# Shaping a minibinder for the putative phosphoesterase GTNG_0743

The target is the putative phosphoesterase GTNG_0743 from Geobacillus thermodenitrificans.

Target sequence: MKYGIVLFPSKCIQDFANSYRKRYDSHYALIPPHITLKYPFEANEGQLKEMTKELHRIAAETPPIPIKVTKFSSFYPTSNIIYLKVEQNDVLKHLHEQLHSGLFAGKPEFAFVPHITIGRDLPGAEYADVYSQVKLQHVHFEETIDRFHLLYQLENGSWTVYDTFVVGGKETV

Starting binder: SVPLIVKSLAENGLSEEFLNKILEEAQSDDPDENLKTIYRIAEEMLTPEQYQAVLKILRGHINMY

A model of the two together, with the target as the first chain:
Amino acid sequence: MKYGIVLFPSKCIQDFANSYRKRYDSHYALIPPHITLKYPFEANEGQLKEMTKELHRIAAETPPIPIKVTKFSSFYPTSNIIYLKVEQNDVLKHLHEQLHSGLFAGKPEFAFVPHITIGRDLPGAEYADVYSQVKLQHVHFEETIDRFHLLYQLENGSWTVYDTFVVGGKETV
Amino acid sequence: SVPLIVKSLAENGLSEEFLNKILEEAQSDDPDENLKTIYRIAEEMLTPEQYQAVLKILRGHINMY
């Protein structure tokens, strides 16, 4: 079974992201607006039980998670994905590192770029048009998130919450 | 991280001059900015074939989900 680990931003940010995602994100119907912390991985029941215990421990040590959305950006030229940039910070960076070590070790990621996708699978001309328009817009959202989620993928390709991990409020500095 | 990117690119036969330029210039705390710096340097210094190879390598190891 496929699993993933994400943050869900507030309804305010989700509504803003969805105003673009309806038209420009091929995954609009499969998953809500989110920030991916760990891309999809497979696990059996035994692995999942151990991972769930570790995720609770990670959450208990994680302080409230700052989220600051500051502009539209893109993964061009590696991909025609358009996204809302989420500013990197020490809490996000540390949480990402914990989710890629120990029980969660796997294929190395070269870069953690926190983001909320708003456009995916766009033909090249449409990508260029949309990005040229949105990159000029001023965006500012700032909030604190108190939980992260383990999702699993259904047979129809949609993602659903398997478990939720409330952060402990402890500062990790 | 930039050192991991440089290691992977070195394993694919790219020049020390190119790799050192990346290490010198991609020093932001912002990973988005470092990727853009790498794209710019690759486009400036590499043949089109090498540039496409670099893009393919990076695409395989960036979390875009």

All structures here are computed, as is every verdict on whether a swap strengthens, weakens or preserves binding; nothing is measured.

## The binder's tail and first helix

The first mutant carries N63S, and its predicted binding is probably weaker. In the starting design, N63 sits in the C-terminal tail and rests against the target's Y39. With serine, the binder has no reliable pose, so the shorter side chain is only a tentative explanation. The starting design remains the parent.

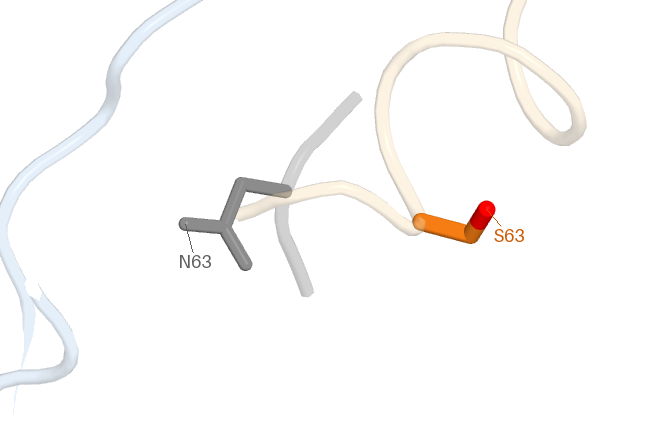
N63S, with the old binder overlaid on the new pose, the old side chain gray and the new one orange; target residues, blue in close-ups, are too distant to appear. Dashes in these pictures mark polar contacts in a single prediction; a bond that most other predictions lack is treated as absent in the text.

Swapping I5M in helix 1 leaves predicted binding essentially unchanged. Both side chains lie against the target's F110, suggesting that either hydrophobic shape suits this ring. The parent keeps I5.

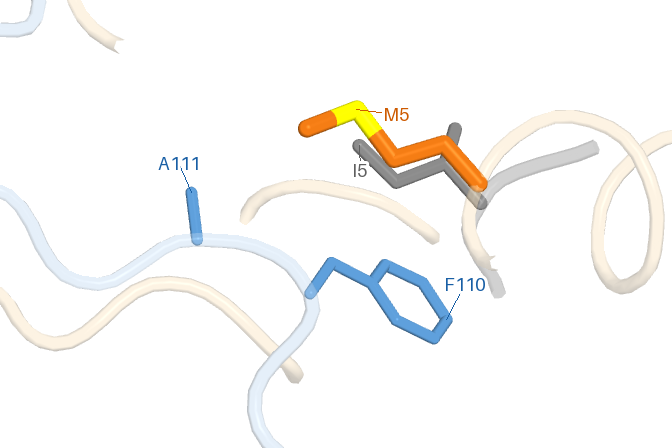
I5M beside target residues F110 and A111.

## Helix 4 and the tail

Pairing L58F with M64I is predicted to boost binding greatly. On helix 4, L58 only grazes the target's T78 and F110, whereas F58 settles against F110. In the tail, I64 keeps methionine's contacts with target F75 and I81, gives up S79, and moves its backbone hydrogen bond from target R120 to H115. Aromatic packing and a more compact tail residue could both help, but their effects cannot be separated. This mutant becomes the parent.

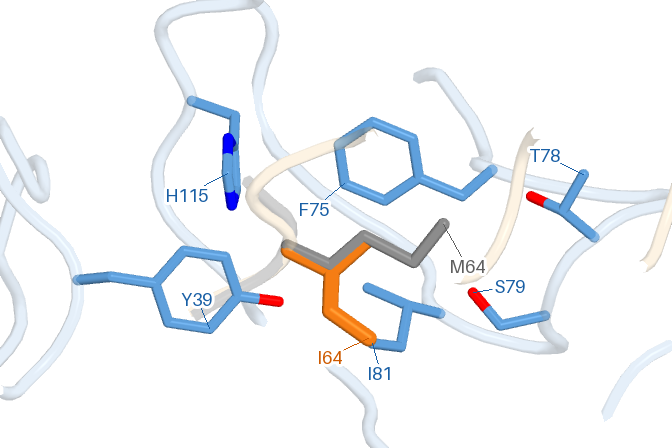
M64I among target residues including F75, I81 and H115.

With P31M, D32H, G60D and I64Q together, predicted binding stays about the same. On helix 3, H32 trades aspartate's salt bridge to target K85 for packing against Y83 and K85. Q64 lets go of the target's I81 and H115 but still touches F75 and hydrogen-bonds to T78 and S79. Gains may be offsetting losses, and none of the swaps is kept.

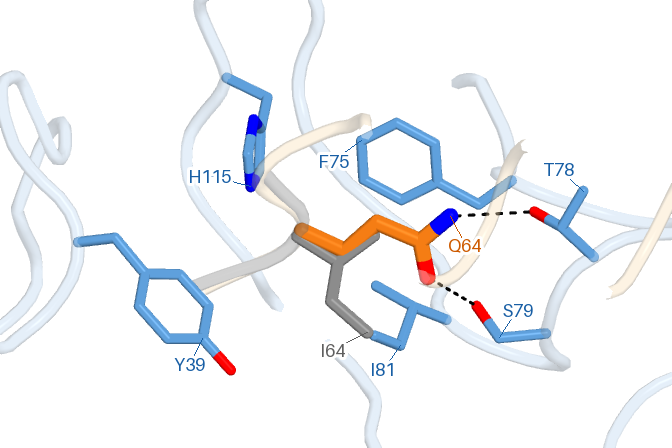
I64Q near the target's F75, T78, S79 and I81.

The H61Y and N63Y mutant is a poorer predicted binder. Y61 keeps histidine's hold on target F110 while exchanging K107 for P108, and Y63 reaches target E109 as well as Y39. Nearby, the backbone of binder Y65 loses its hydrogen bond to target H115, perhaps because the bulkier rings unsettle the tail. The parent stands.

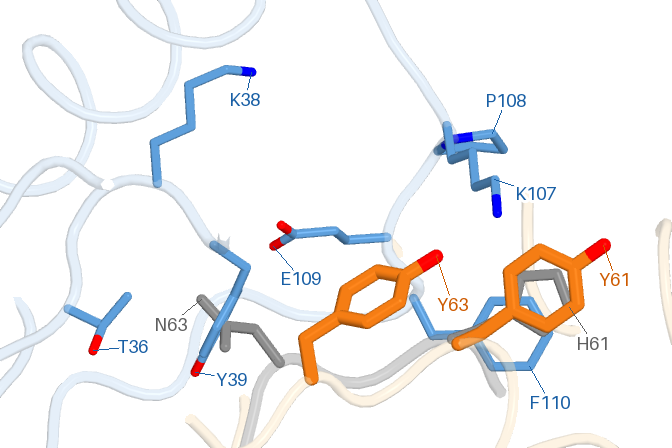
N63Y and H61Y with target residues including Y39, P108, E109 and F110.

N63D alone reduces predicted binding. Aspartate still leans on the target's Y39 and gains a hydrogen bond to H100, but it puts a negative charge beside target E109. Repulsion is a plausible cause, and the rest of the tail loosens too: I64 leaves target I81, and Y65 loses target P40 and H115. Asparagine stays.

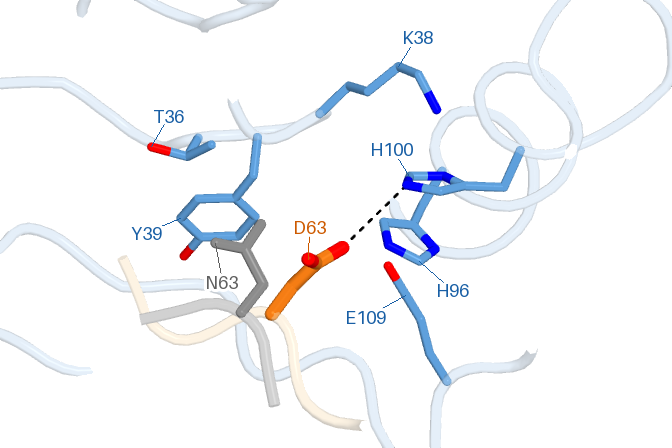
N63D near the target's Y39, H100 and E109.

## Around the target's F110 loop

The modelled interface improves with S8F in helix 1. Serine already touches the target's F110, but phenylalanine offers that ring a much broader nonpolar surface, which likely explains the gain. Binder I62 also picks up a contact with target A111. As the only swap, S8F earns the credit and joins the parent.

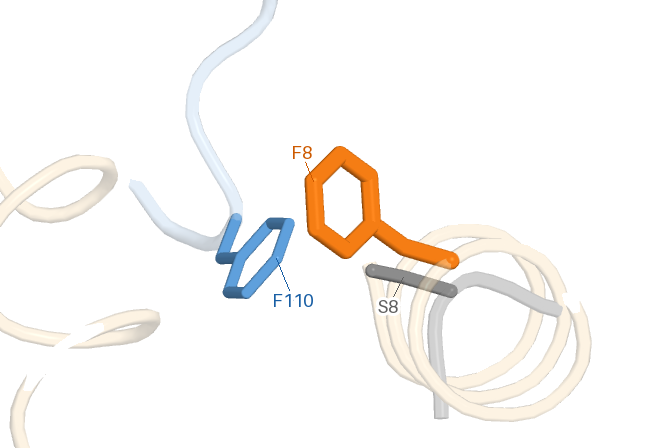
S8F next to target F110.

Combining L4Q, D32E, K36H and H61R weakens predicted binding. Binder L4 brushes the target's F110 loop, while Q4 makes no lasting contact. E32 preserves aspartate's bonds to target S73, Y83 and K85, and H36, like the lysine before it, only skims the surface. R61 adds a hydrogen bond to the backbone of target P108 but brings a positive charge near K107. These contacts single out no culprit, and the mutant is dropped.

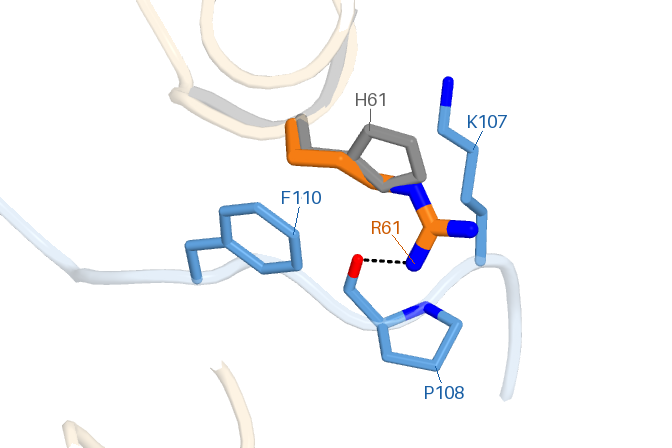
H61R beside target residues K107, P108 and F110.

L14Y, A53S, I57E and H61R make a slightly better predicted binder. Positions 14 and 53 have no consistent contact with the target before or after, and E57 lies against target F110 as isoleucine does. R61 again bonds to the backbone of target P108, which may outweigh its closeness to K107. Since H61R also appears in the previous mutant, its own contribution is uncertain. All four swaps pass into the parent.

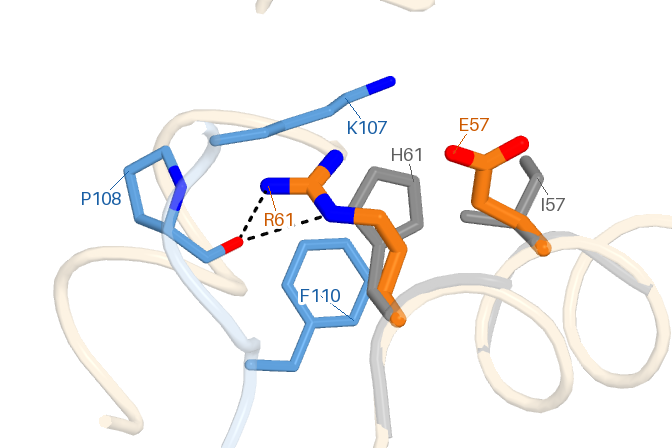
H61R and I57E with the target's K107, P108 and F110.

## The tail and its supporting contacts

Predicted binding is far weaker with L55F and Y65L. In the parent, L55 touches target P77, while the terminal Y65 rests on target Y39 and bonds through its backbone to T36 and H115. The mutant cannot be placed on the target with confidence, so its contacts cannot tell us which swap matters. Neither is kept.

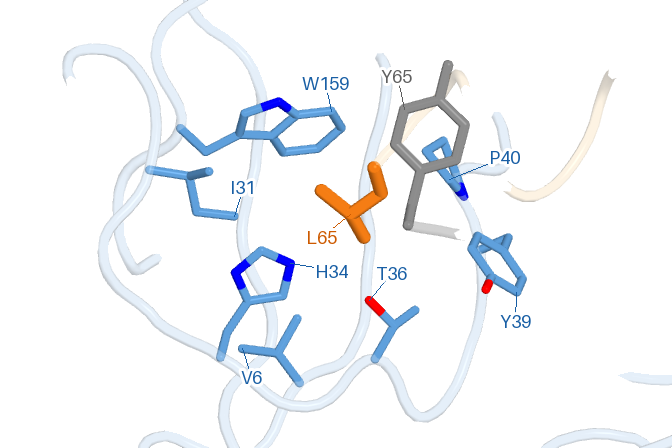
Y65L among target residues including T36, Y39 and P40.

L35W with I64E is predicted to diminish binding sharply. The parent's L35 meets target A111, and its I64 meets the nonpolar F75 and I81. Again no dependable pose emerges. Tryptophan may be too large for its site, and glutamate may be costly to bury against hydrophobic neighbours. The parent is retained.

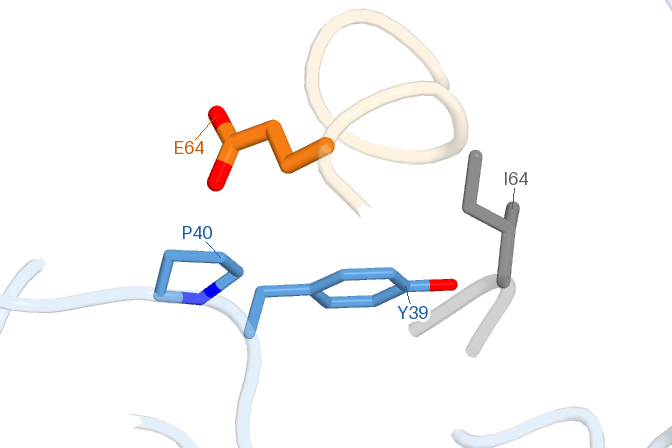
I64E near target Y39 and P40, with the old binder overlaid on the new pose.

The modelled interface deteriorates badly with R61E and I64W. E61 loses arginine's contacts with target K107, P108 and F110, including the bond between backbones, and merely grazes target Y39. W64 lies against target P40 instead of F75 and I81. Giving up both anchoring sites probably explains the size of the drop, and both swaps are discarded.

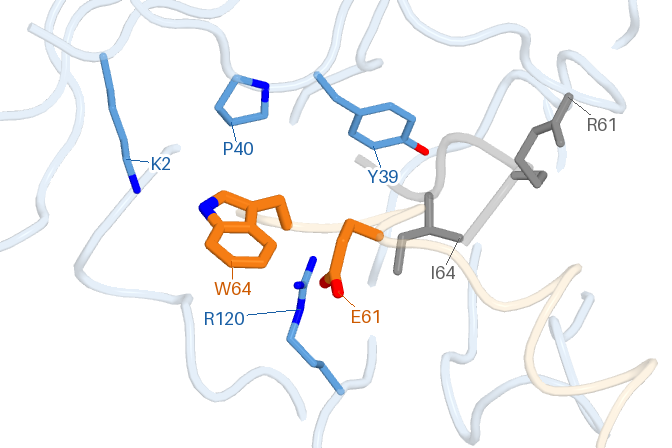
I64W and R61E with target K2, Y39, P40 and R120, the old binder superimposed on the new pose.

The next mutant combines D32E with the reversions F58L, R61H and I64M, and predicted binding is reduced. E32 adds a salt bridge to target K71, and L58 still touches target F110. However, H61 lacks the hydrogen bond to target P108, and M64 leaves target I81 and switches its backbone bond from H115 to R120. This fits the earlier gains at these positions without isolating any of them. The parent stays.

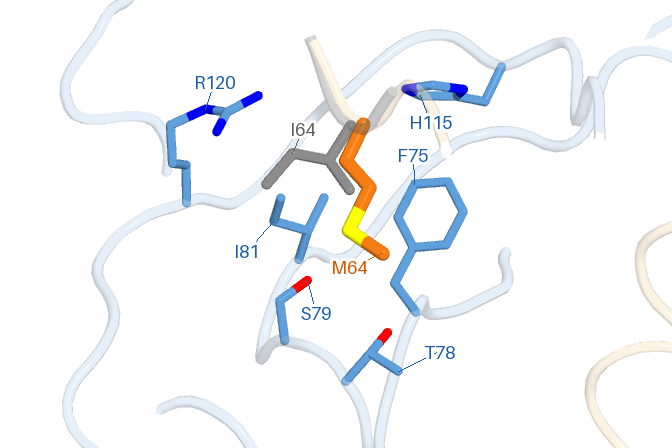
I64M near the target's F75, I81, H115 and R120.

S1M and N63V, at opposite ends of the chain, give a much poorer predicted binder. M1 touches target A111 but forfeits serine's backbone-to-backbone bond with F110. V63 nestles against target T36, Y39 and E109, yet its side chain cannot make asparagine's hydrogen bond to the Y39 backbone. The new packing apparently fails to replace those polar links, and neither swap carries forward.

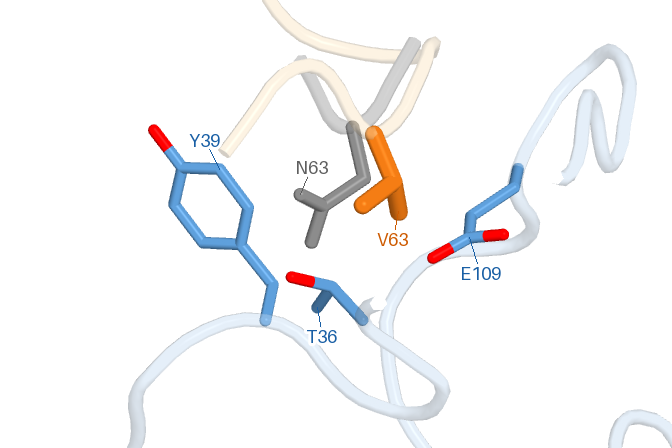
N63V beside target residues T36, Y39 and E109.

With F18L, P48K, I64E and Y65F, predicted binding is greatly reduced. Positions 18 and 48 do not steadily engage the target in either form. E64 abandons target F75 and I81 for P40, while F65 enters a largely hydrophobic patch that includes target V6, I31, L151 and W159. The pose shifts, and binder S1, I5 and F8 all lose their hold on target F110, which likely outweighs the new packing. The mutant is set aside.

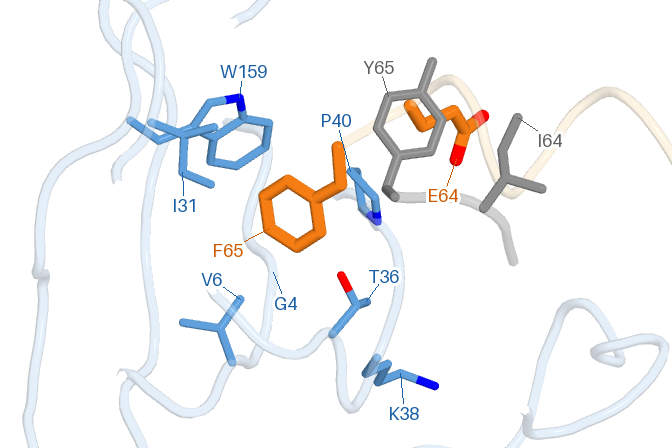
Y65F and I64E among target residues including V6, I31, P40 and W159.

Y51V, N63H, I64N and Y65L together leave predicted binding much weaker. V51 loses a faint contact with target P77. H63 gives up the bond to the target's Y39 backbone but engages widely, including target T36, L37, E109 and A111. N64 keeps target F75 without I81 or H115, and L65 bonds to target Y39 and R120 in place of T36 and H115. The rearranged tail may fit less well despite its new contacts, and the parent holds.

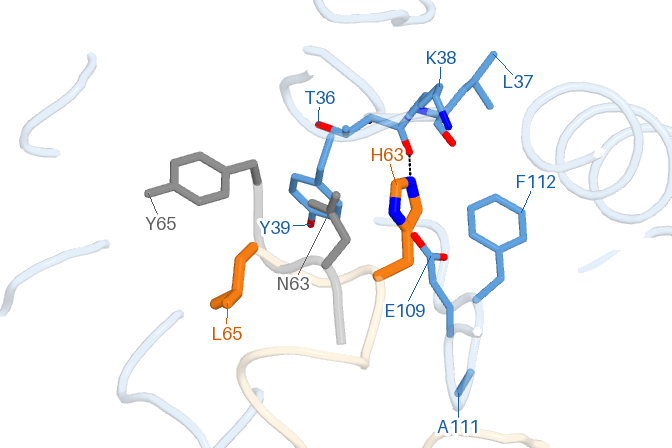
N63H and Y65L near the target's T36, L37, Y39 and E109.

Swapping in K36Q, F58M, I64D and Y65L is predicted to diminish binding substantially. Q36 bonds to the backbone of target Y76 instead of to S73, and M58 touches target F110 without an aromatic ring. D64 hydrogen-bonds to target H115 and T117 but leaves F75, while L65 moves from target Y39 toward I31 and W159. Binder R61 also loses its backbone bond to target F110, suggesting that the disturbance spreads beyond the swapped sites. These swaps are not kept.

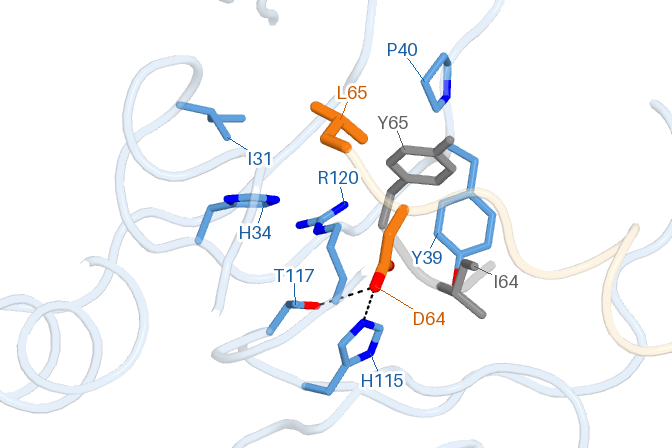
Y65L and I64D with target residues including I31, H34, H115 and T117.

## The whole interface

The best design carries S8F, L14Y, A53S, I57E, L58F, H61R and M64I. Its predicted binding is far stronger than that of the starting design, and its interface is modelled with confidence.

Final binder: SVPLIVKFLAENGYSEEFLNKILEEAQSDDPDENLKTIYRIAEEMLTPEQYQSVLKEFRGRINIY

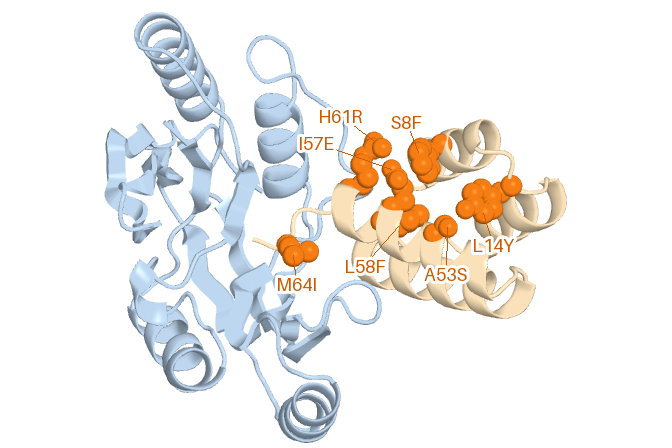
The final complex, with the target pale blue, the binder pale orange and side chains that differ from the start shown as orange spheres.

The predictions favor surrounding the target's F110 with nonpolar surface: phenylalanine at binder position 8, probably also at 58, and hydrophobic side chains at 4 and 5. The backbones of binder residues 1 and 61 bond to the same target residue. Arginine at 61 adds a bond to target P108, though its benefit is never isolated. On helix 3, D32 pairs with target S73, Y83 and K85, but histidine is tolerated there in one combination.

In the binder's tail, the predictions favor asparagine at 63, isoleucine at 64 against target F75 and I81, and tyrosine at 65 against target Y39. Glutamine at 64 is tolerated alongside other swaps. They argue against aspartate at 63, next to target E109. On the evidence of combined swaps only, they also disfavor acids or tryptophan at 64, glutamate at 61, and leucine or phenylalanine at 65. Extra tail contacts appear to be a poor trade when they cost the binder its modelled hold on the target's F110.